# Reshaping a minibinder against a Bacillota transcriptional repressor

Target, a transcriptional repressor from Bacillota or one domain of it: MSETKLRYSKQRETIYDVLKNDCTHPCVDDIYTKVKQLLPDISLGTVYRNLNLLADHHRITRLDIGDGVIRFDARMDSHFHMICKQCGSIQDIVCQPAILEELINKVNEQSEHVVESAQILFHGTCLHCLKQKS

Starting binder, 93 residues: MSDRELIAEARFTIRRLRREIRRVRRKLRRLRRRLAENRANAGGSGSEEDEEEEDSLLDQIALYEYKLDEAQYQIAFLRRRIRRIRRRIRRQQ

In silico complex, binder last:
């Protein structure tokens, strides 16, 4: 069955707008807290349902950094993530899309296996923490 | 806290989360049956009351799906933590 176009929903667009304007890569509870300020009667279940609908329709992505927390990201261009070792913030790393493809190709040249995909999470120091030297 | 105590704590938490997953899965099965029944009863109606009941059931299902996903994410994290600690112990041998 082909995927149906996503109908307009005031609730869903409010949730999307909250996420789009939040550069912190928020978890579901963070999104719910902000959305509830705008839509006081909304339930956590409704927020999660709409986040999943948005993700399933490729308007947002799910983000897992291995810390046991479910996060979402409204940024749809090709990018990676970095965890700042100093402050713990999650930063976007914008790179050319071909970098991941080239990495996989190089691994396959040397591997007995066939590697089909990769997920990359960087660790380092964000610009903010670099500026706070002492 | 010793490495053995950290592993024991993580294992205890995983057992608690597995019990929670079982409870959540039972609730989800009941809610999904309720949804199917509601859709069958409303087959020719489409009234505002039928739509409100469906929306309420969908919201409840989504809440429990979130609880399930969260528990599963936490278990995966704890299993990775246990593996790291076990590797540390082996390096000390």
């Amino acid at each position: 069955m082909s995927e149906t176009k996503l109908r307009y929903s005031k609730q869903r667009e409010t949730i999307y707008d909250v996420l789009k304007n939040d550069c912190t890569h928020p978890c579901v509870d963070d999104i719910y807290t902000k959305v509830k300020q705008l839509l006081p009667d909304i339930s956590l279940g409704t927020v999660y349902r709409n986040l999943n609908l948005l993700a399933d329709h490729h308007r947002i992505t799910r983000l897992d950094i291995g810390d046991g927390v479910i996060r979402f990201d409204a940024r749809m261009d090709s990018h990676f993530h970095m965890i700042c070792k100093q402050c713990g913030s999650i930063q976007d790393i914008v790179c050319q899309p071909a970098i991941l493809e080239e990495l996989i190709n190089k691994v396959n040249e040397q591997s007995e296996h066939v590697v089909e995909s990769a997920q990359i999470l960087f660790h380092g120091t964000c610009l903010h923490c670099l500026k706070q030297k002492s | 806290m010793s490495d053995r105590e950290l592993i024991a704590e993580a294992r205890f938490t995983i057992r608690r989360l597995r019990r929670e997953i079982r409870r959540v899965r039972r609730k989800l099965r009941r809610l999904r049956r309720r949804l199917a029944e509601n859709r069958a009863n409303a087959g020719g109606s489409g009234s505002e009351e039928d739509e409100e009941e469906e929306d309420s059931l969908l919201d409840q299902i989504a809440l429990y799906e979130y609880k399930l996903d969260e528990a599963q994410y936490q278990i995966a994290f704890l299993r990775r933590r246990i593996r790291r600690i076990r590797r540390r112990i082996r390096r000390q041998q």

The binder's second helix lies across a site that includes the target's helical residues V28, D29, L44, G45, T46, Y48 and R49, and loop residues S43, D64 and G66 to I70. All structures and binding changes here are computed, not measured.

Each step modifies the reference, the best design so far. Replacements always refer to the binder.

## Step 1: E48G + Y73V

Would E48G + Y73V tighten or loosen the grip on the target?

Prediction: Tighten it. Binder position 48 has no steady target contact either way. Y73 lies against the target's D64, G68 and I70, whereas V73 meets G68 and V69. A compact side chain may suit this loop, though neither replacement is tested alone. Both enter the reference.

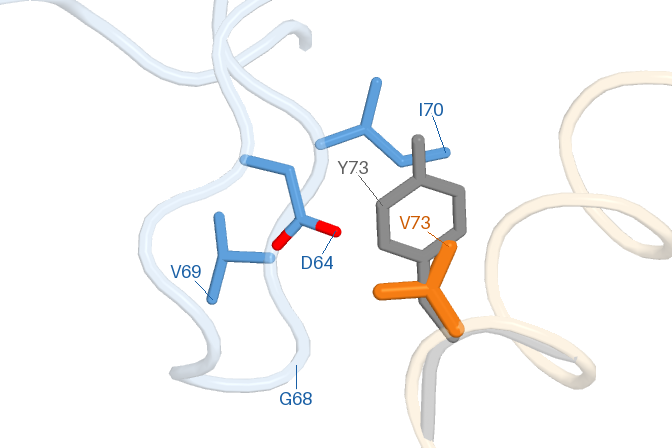
Y73V beside target D64, G68, V69 and I70, with the old side chain gray, the new one orange and target residues blue. Here and below, any dashes link polar atoms that lie close in one sampled model; the description keeps to bonds found in a majority of the models.

## Step 2: D59Q

Is D59Q positive, negative or null for affinity?

Prediction: Strongly negative, most likely. D59 hydrogen-bonds to the target's S43 and T46 and forms a salt bridge with its R49. Glutamine only grazes S43, G45 and T46, and may be too long to bond here.

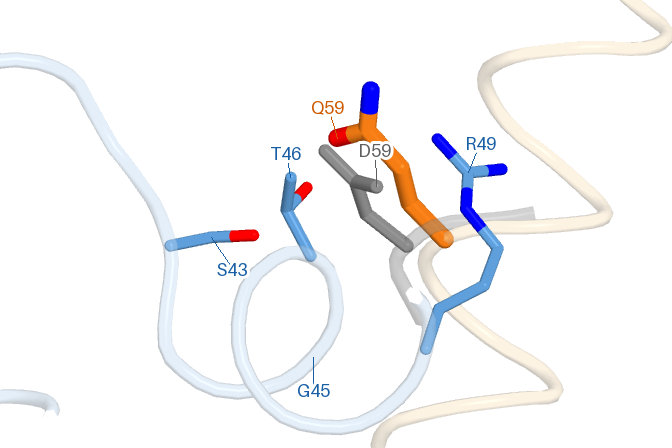
D59Q beside target S43, G45, T46 and R49.

## Step 3: A62G + Q74Y

With A62G + Q74Y, does the binder hold the target more firmly?

Prediction: Yes, more firmly. Glycine gives up alanine's packing against target G45 and R49, while Y74 settles onto target G68, which glutamine only brushed. Binder D69 gains a salt bridge to target R62 and contact with I70, though binder positions 59 and 73 lose some packing. Either replacement could be responsible, and both carry forward.

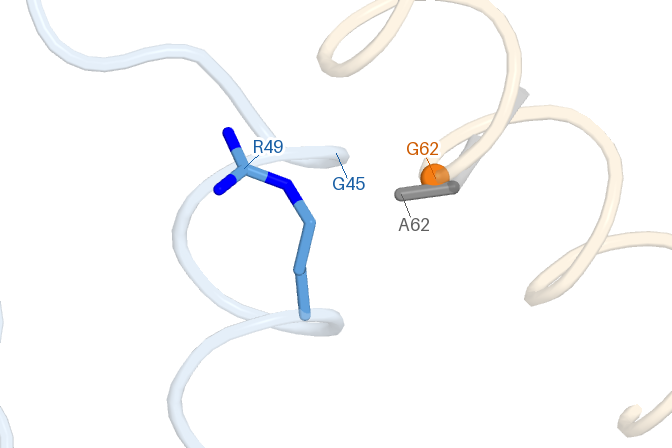
A62G beside target G45 and R49.

## Step 4: E70Q + F77R

Would E70Q + F77R strengthen or weaken the grip?

Prediction: Weaken it greatly. No reliable binding arrangement emerges. E70Q removes a negative charge near target D29, which looks helpful, but F77R removes the ring resting on target D67 and G68. Their effects cannot be separated.

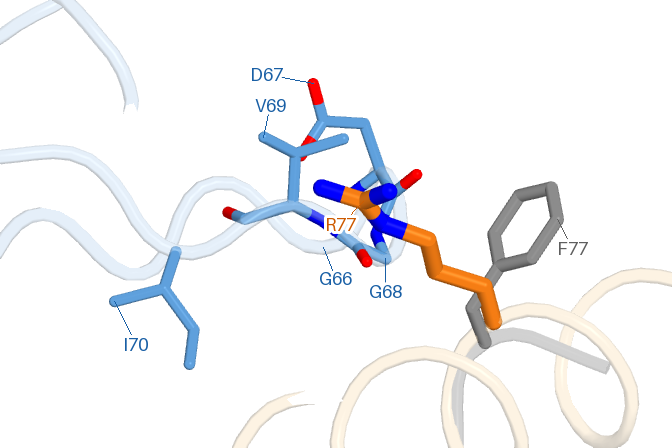
F77R, laid onto the reference's pose, beside target residues G66 to I70.

## Step 5: G62L

How does G62L rate for affinity: positive, negative or null?

Prediction: Very negative, most likely. Binder G62 skims the target's G45 and Y48. With leucine, the model cannot place the binder confidently, suggesting too little room for a branched side chain.

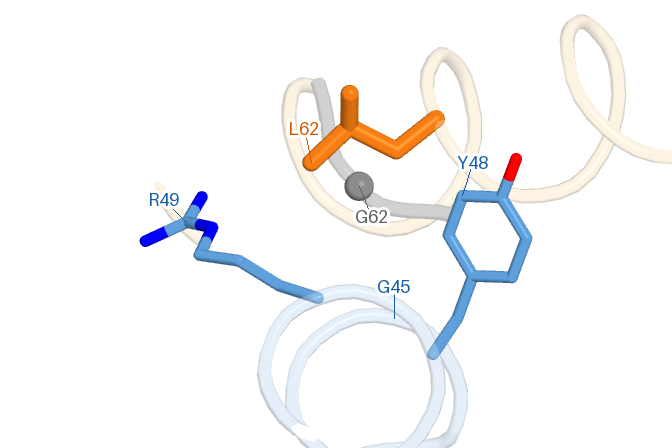
G62L beside target G45, Y48 and R49.

## Step 6: Y66H + R80E

Does Y66H + R80E give a firmer hold?

Prediction: No, a far weaker one. The binder's position becomes uncertain. Its Y66 covers target V28, L44 and Y48 and hydrogen-bonds to D29, while its R80 just reaches target G66. Histidine offers less hydrophobic surface and glutamate brings negative charge toward an acidic loop, so either could hurt.

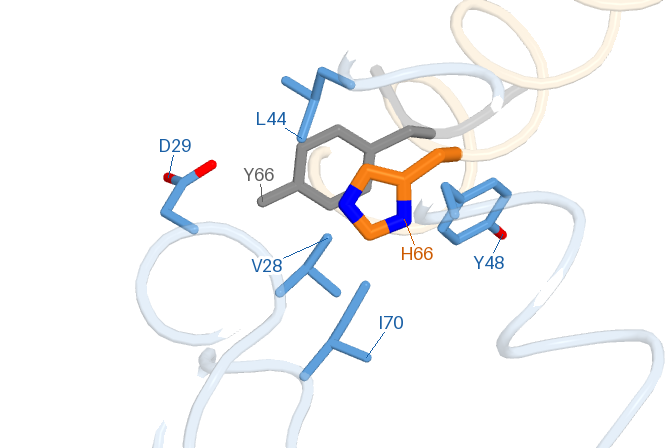
Y66H, laid onto the reference's pose, beside target V28, D29, L44, Y48 and I70.

## Step 7: D69Y

Would D69Y tighten or loosen the grip?

Prediction: Loosen it sharply. Binder D69 hydrogen-bonds to target Y48, nestles against Y48 and I70, and pairs with target R62. Tyrosine yields no dependable pose, perhaps because a bulky, neutral ring cannot replace a short acid here.

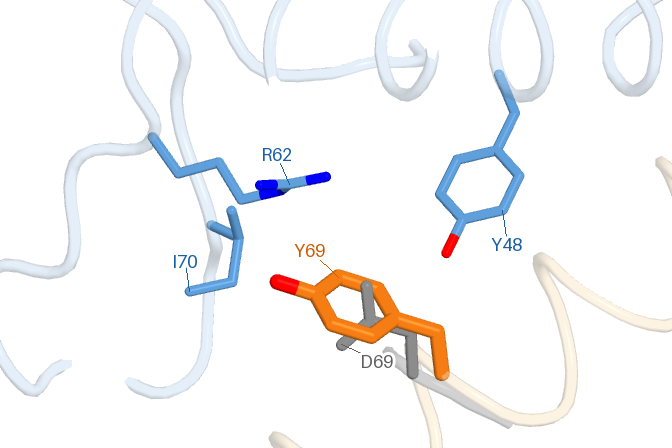
D69Y beside target Y48, R62 and I70.

## Step 8: L63N + F77S

Is L63N + F77S positive, negative or null for affinity?

Prediction: Negative, most likely. Position 63 trades packing on target L44 for a hydrogen bond to the G45 backbone. S77 hardly reaches the target loop that phenylalanine covered, and binder Y74 loses target G68. The new bond apparently cannot repay the lost packing.

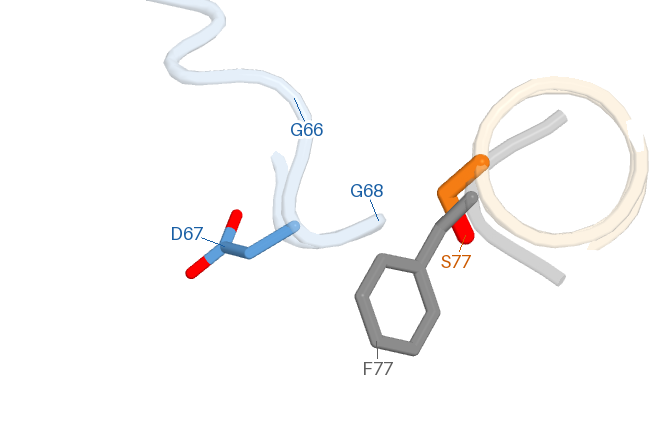
F77S beside target G66, D67 and G68.

## Step 9: D59S

With D59S, is the target held more firmly?

Prediction: Yes, more firmly. Serine hydrogen-bonds to target S43, giving up aspartate's bond to T46 and salt bridge to R49. Binder D69 also loses contact with target I70. The contacts alone do not explain the gain, but alongside D59Q it suggests that a short polar side chain matters more than charge. S59 joins the reference.

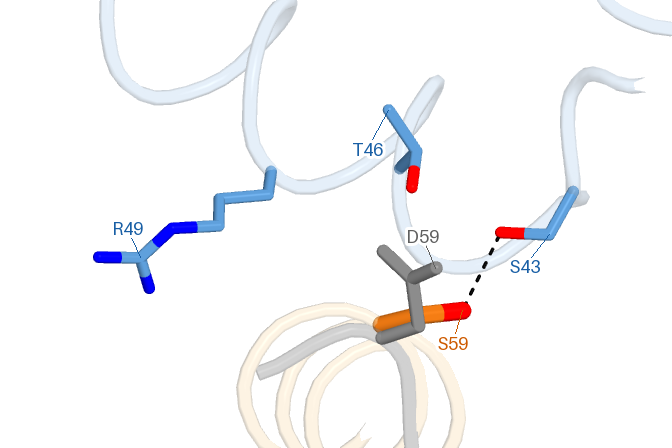
D59S beside target S43, T46 and R49.

## Step 10: L58F + E65F

Would L58F + E65F strengthen or weaken the grip?

Prediction: Weaken it greatly. Binder L58 rests on target R49, and E65 on target Y48. With both rings installed, no convincing complex forms in the model. Either may crowd the target helix.

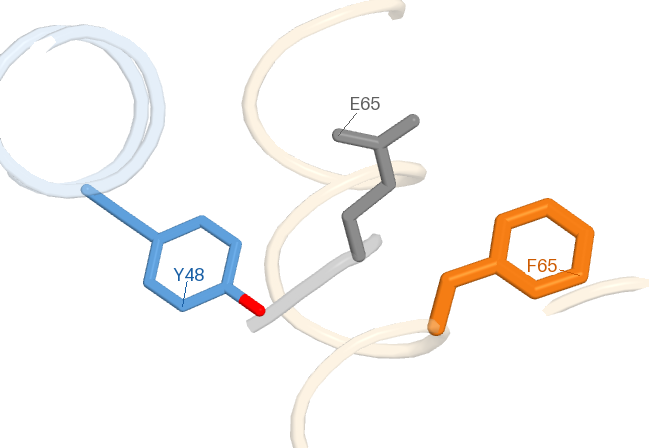
E65F beside target Y48.

## Step 11: G62N

How does G62N rate for affinity?

Prediction: Strongly negative, most likely. Asparagine replaces the glycine next to target G45 and Y48, and the pose becomes unreliable. Polar asparagine and hydrophobic leucine fare alike, which points to size as the problem.

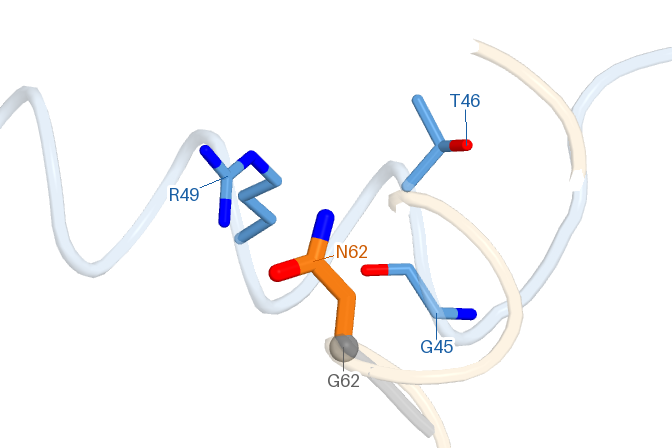
G62N, laid onto the reference's pose, beside target G45, T46 and R49.

## Step 12: F77Y

Does F77Y make the hold firmer?

Prediction: No, about as firm as before. Both rings lie on target D67 and G68, and the added hydroxyl seems to contribute little. The reference keeps F77.

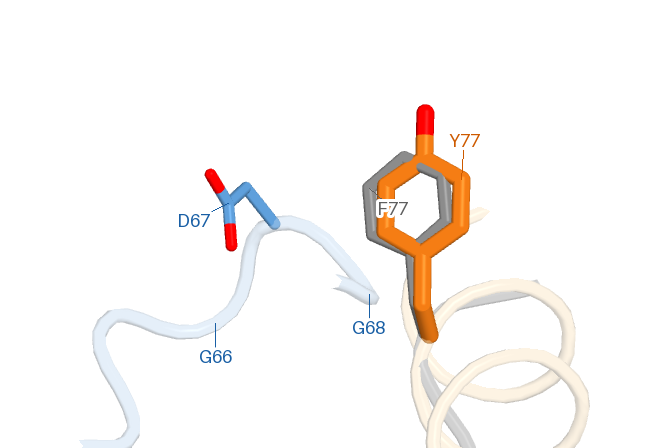
F77Y beside target G66, D67 and G68.

## Step 13: V24A + V73K

Would V24A + V73K tighten or loosen the grip?

Prediction: Loosen it considerably. Position 24, in the binder's first helix, has no lasting target contact either way. K73 keeps target G68 and I70 but loses V69. Binder F77 loses target G68, while binder D69 regains I70. Lysine may disturb the loop packing, or alanine may undermine the binder's fold.

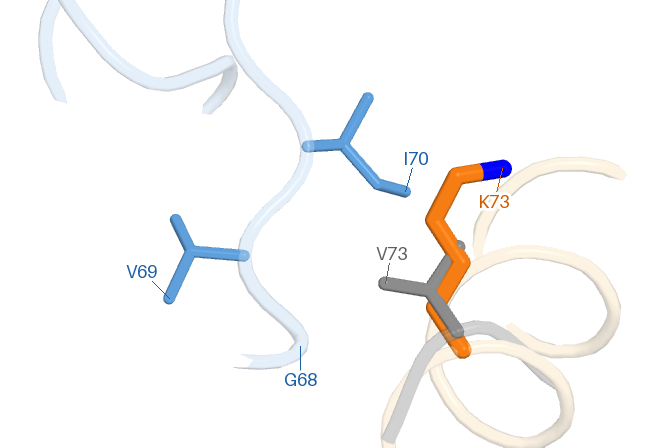
V73K beside target G68, V69 and I70.

## Step 14: Y66F + R80T

Is Y66F + R80T positive, negative or null for affinity?

Prediction: Very negative, most likely. The model finds no trustworthy pose. Binder Y66, seated on target V28, L44, Y48 and I70, loses only its hydroxyl. Threonine is probably too short to copy R80's hydrogen bond to the target's G66 backbone. Either loss could matter.

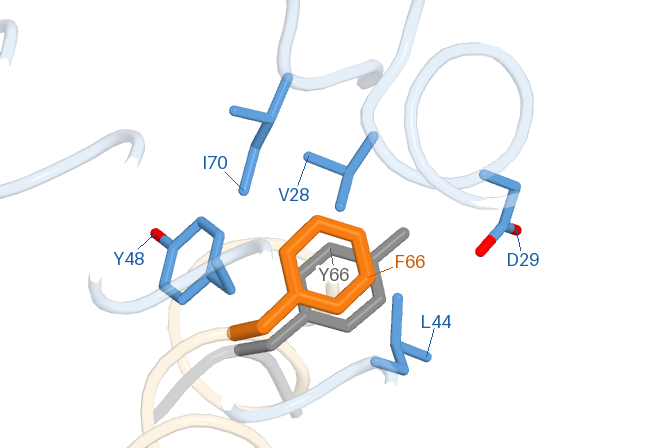
Y66F, laid onto the reference's pose, beside target V28, D29, L44, Y48 and I70.

## Step 15: L58E + F77T

With L58E + F77T, does the binder hold on more firmly?

Prediction: No, much less firmly. E58 touches target R49 as leucine does, without forming a salt bridge. T77 swaps ring packing for a hydrogen bond to the target's G68 backbone, and binder V73 loses target I70. Poorer loop coverage is plausible, though L58E may contribute.

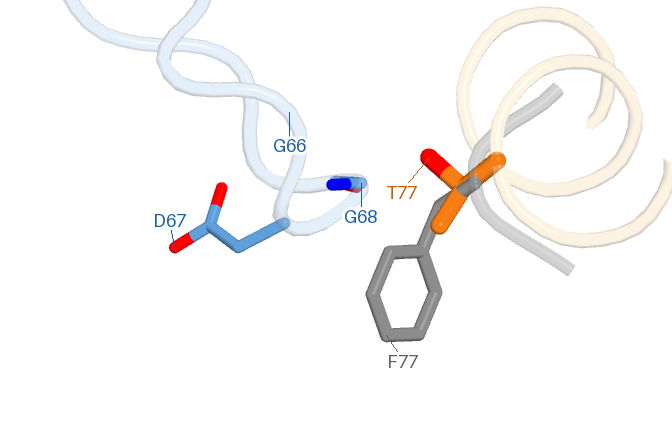
F77T beside target G66, D67 and G68.

## Step 16: Y66M

Would Y66M strengthen or weaken the grip?

Prediction: Weaken it greatly. This replacement alone leaves the binder without a secure placement. Flexible methionine apparently cannot match tyrosine across target V28, L44, Y48 and I70, so hydrophobicity alone seems insufficient.

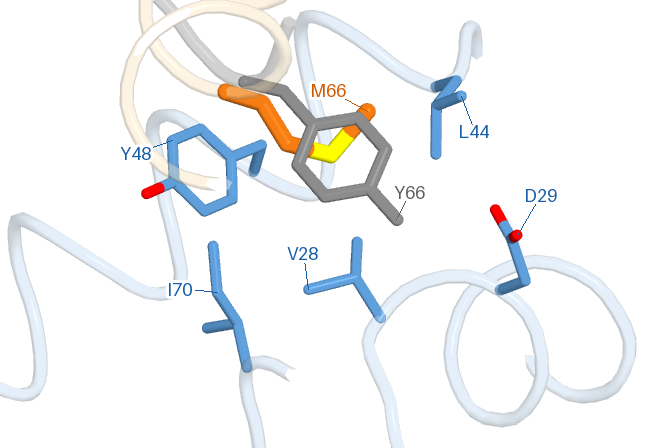
Y66M, laid onto the reference's pose, beside target V28, D29, L44, Y48 and I70.

## Step 17: S59T + Y66F

How does S59T + Y66F rate for affinity?

Prediction: Strongly negative, most likely. The pose is again uncertain. Threonine adds a methyl where serine bonds to target S43, and phenylalanine removes the hydroxyl of binder Y66. Both Y66F variants fare badly, hinting that the hydroxyl matters, but each carries a second replacement.

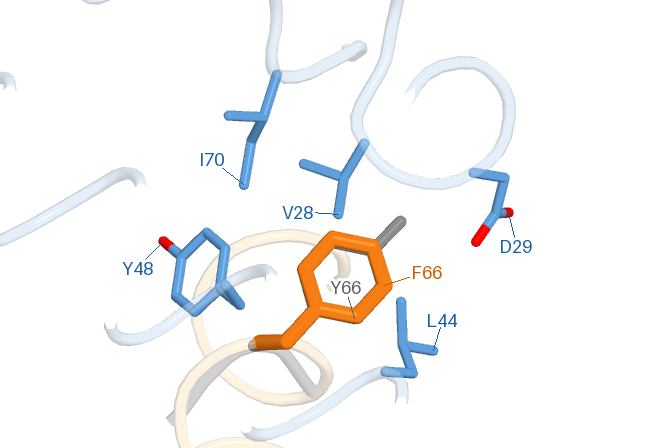
Y66F, laid onto the reference's pose, beside target V28, D29, L44, Y48 and I70.

## What this target wants

The best design combines E48G, D59S, A62G, Y73V and Q74Y. Its interface is confidently modelled, and its predicted binding is far better than the starting binder's.

Final sequence: MSDRELIAEARFTIRRLRREIRRVRRKLRRLRRRLAENRANAGGSGSGEDEEEEDSLLSQIGLYEYKLDEAQVYIAFLRRRIRRIRRRIRRQQ

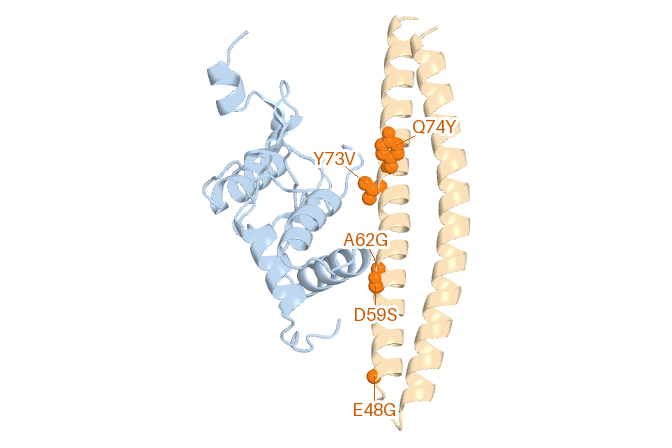
The final complex, with the target pale blue, the binder pale orange and side chains that differ from the start as orange spheres.

Along the target's helices, the predictions favor tyrosine at binder position 66, covering V28, L44, Y48 and nearby I70, and aspartate at 69, hydrogen-bonding to Y48. They favor a small polar serine at 59, facing target S43, and minimal bulk at 62. Binder L58 and E65 add packing on target R49 and Y48.

Against the target's G66 to I70 loop, the favored binder has compact V73, aromatic Y74, phenylalanine or tyrosine at 77, and R80 reaching the backbone. Much of this evidence comes from paired replacements, so individual roles are less certain.

The predictions argue against glutamine at 59, leucine or asparagine at 62, replacing Y66, a bulky ring at 69, and trading hydrophobic packing for an isolated hydrogen bond.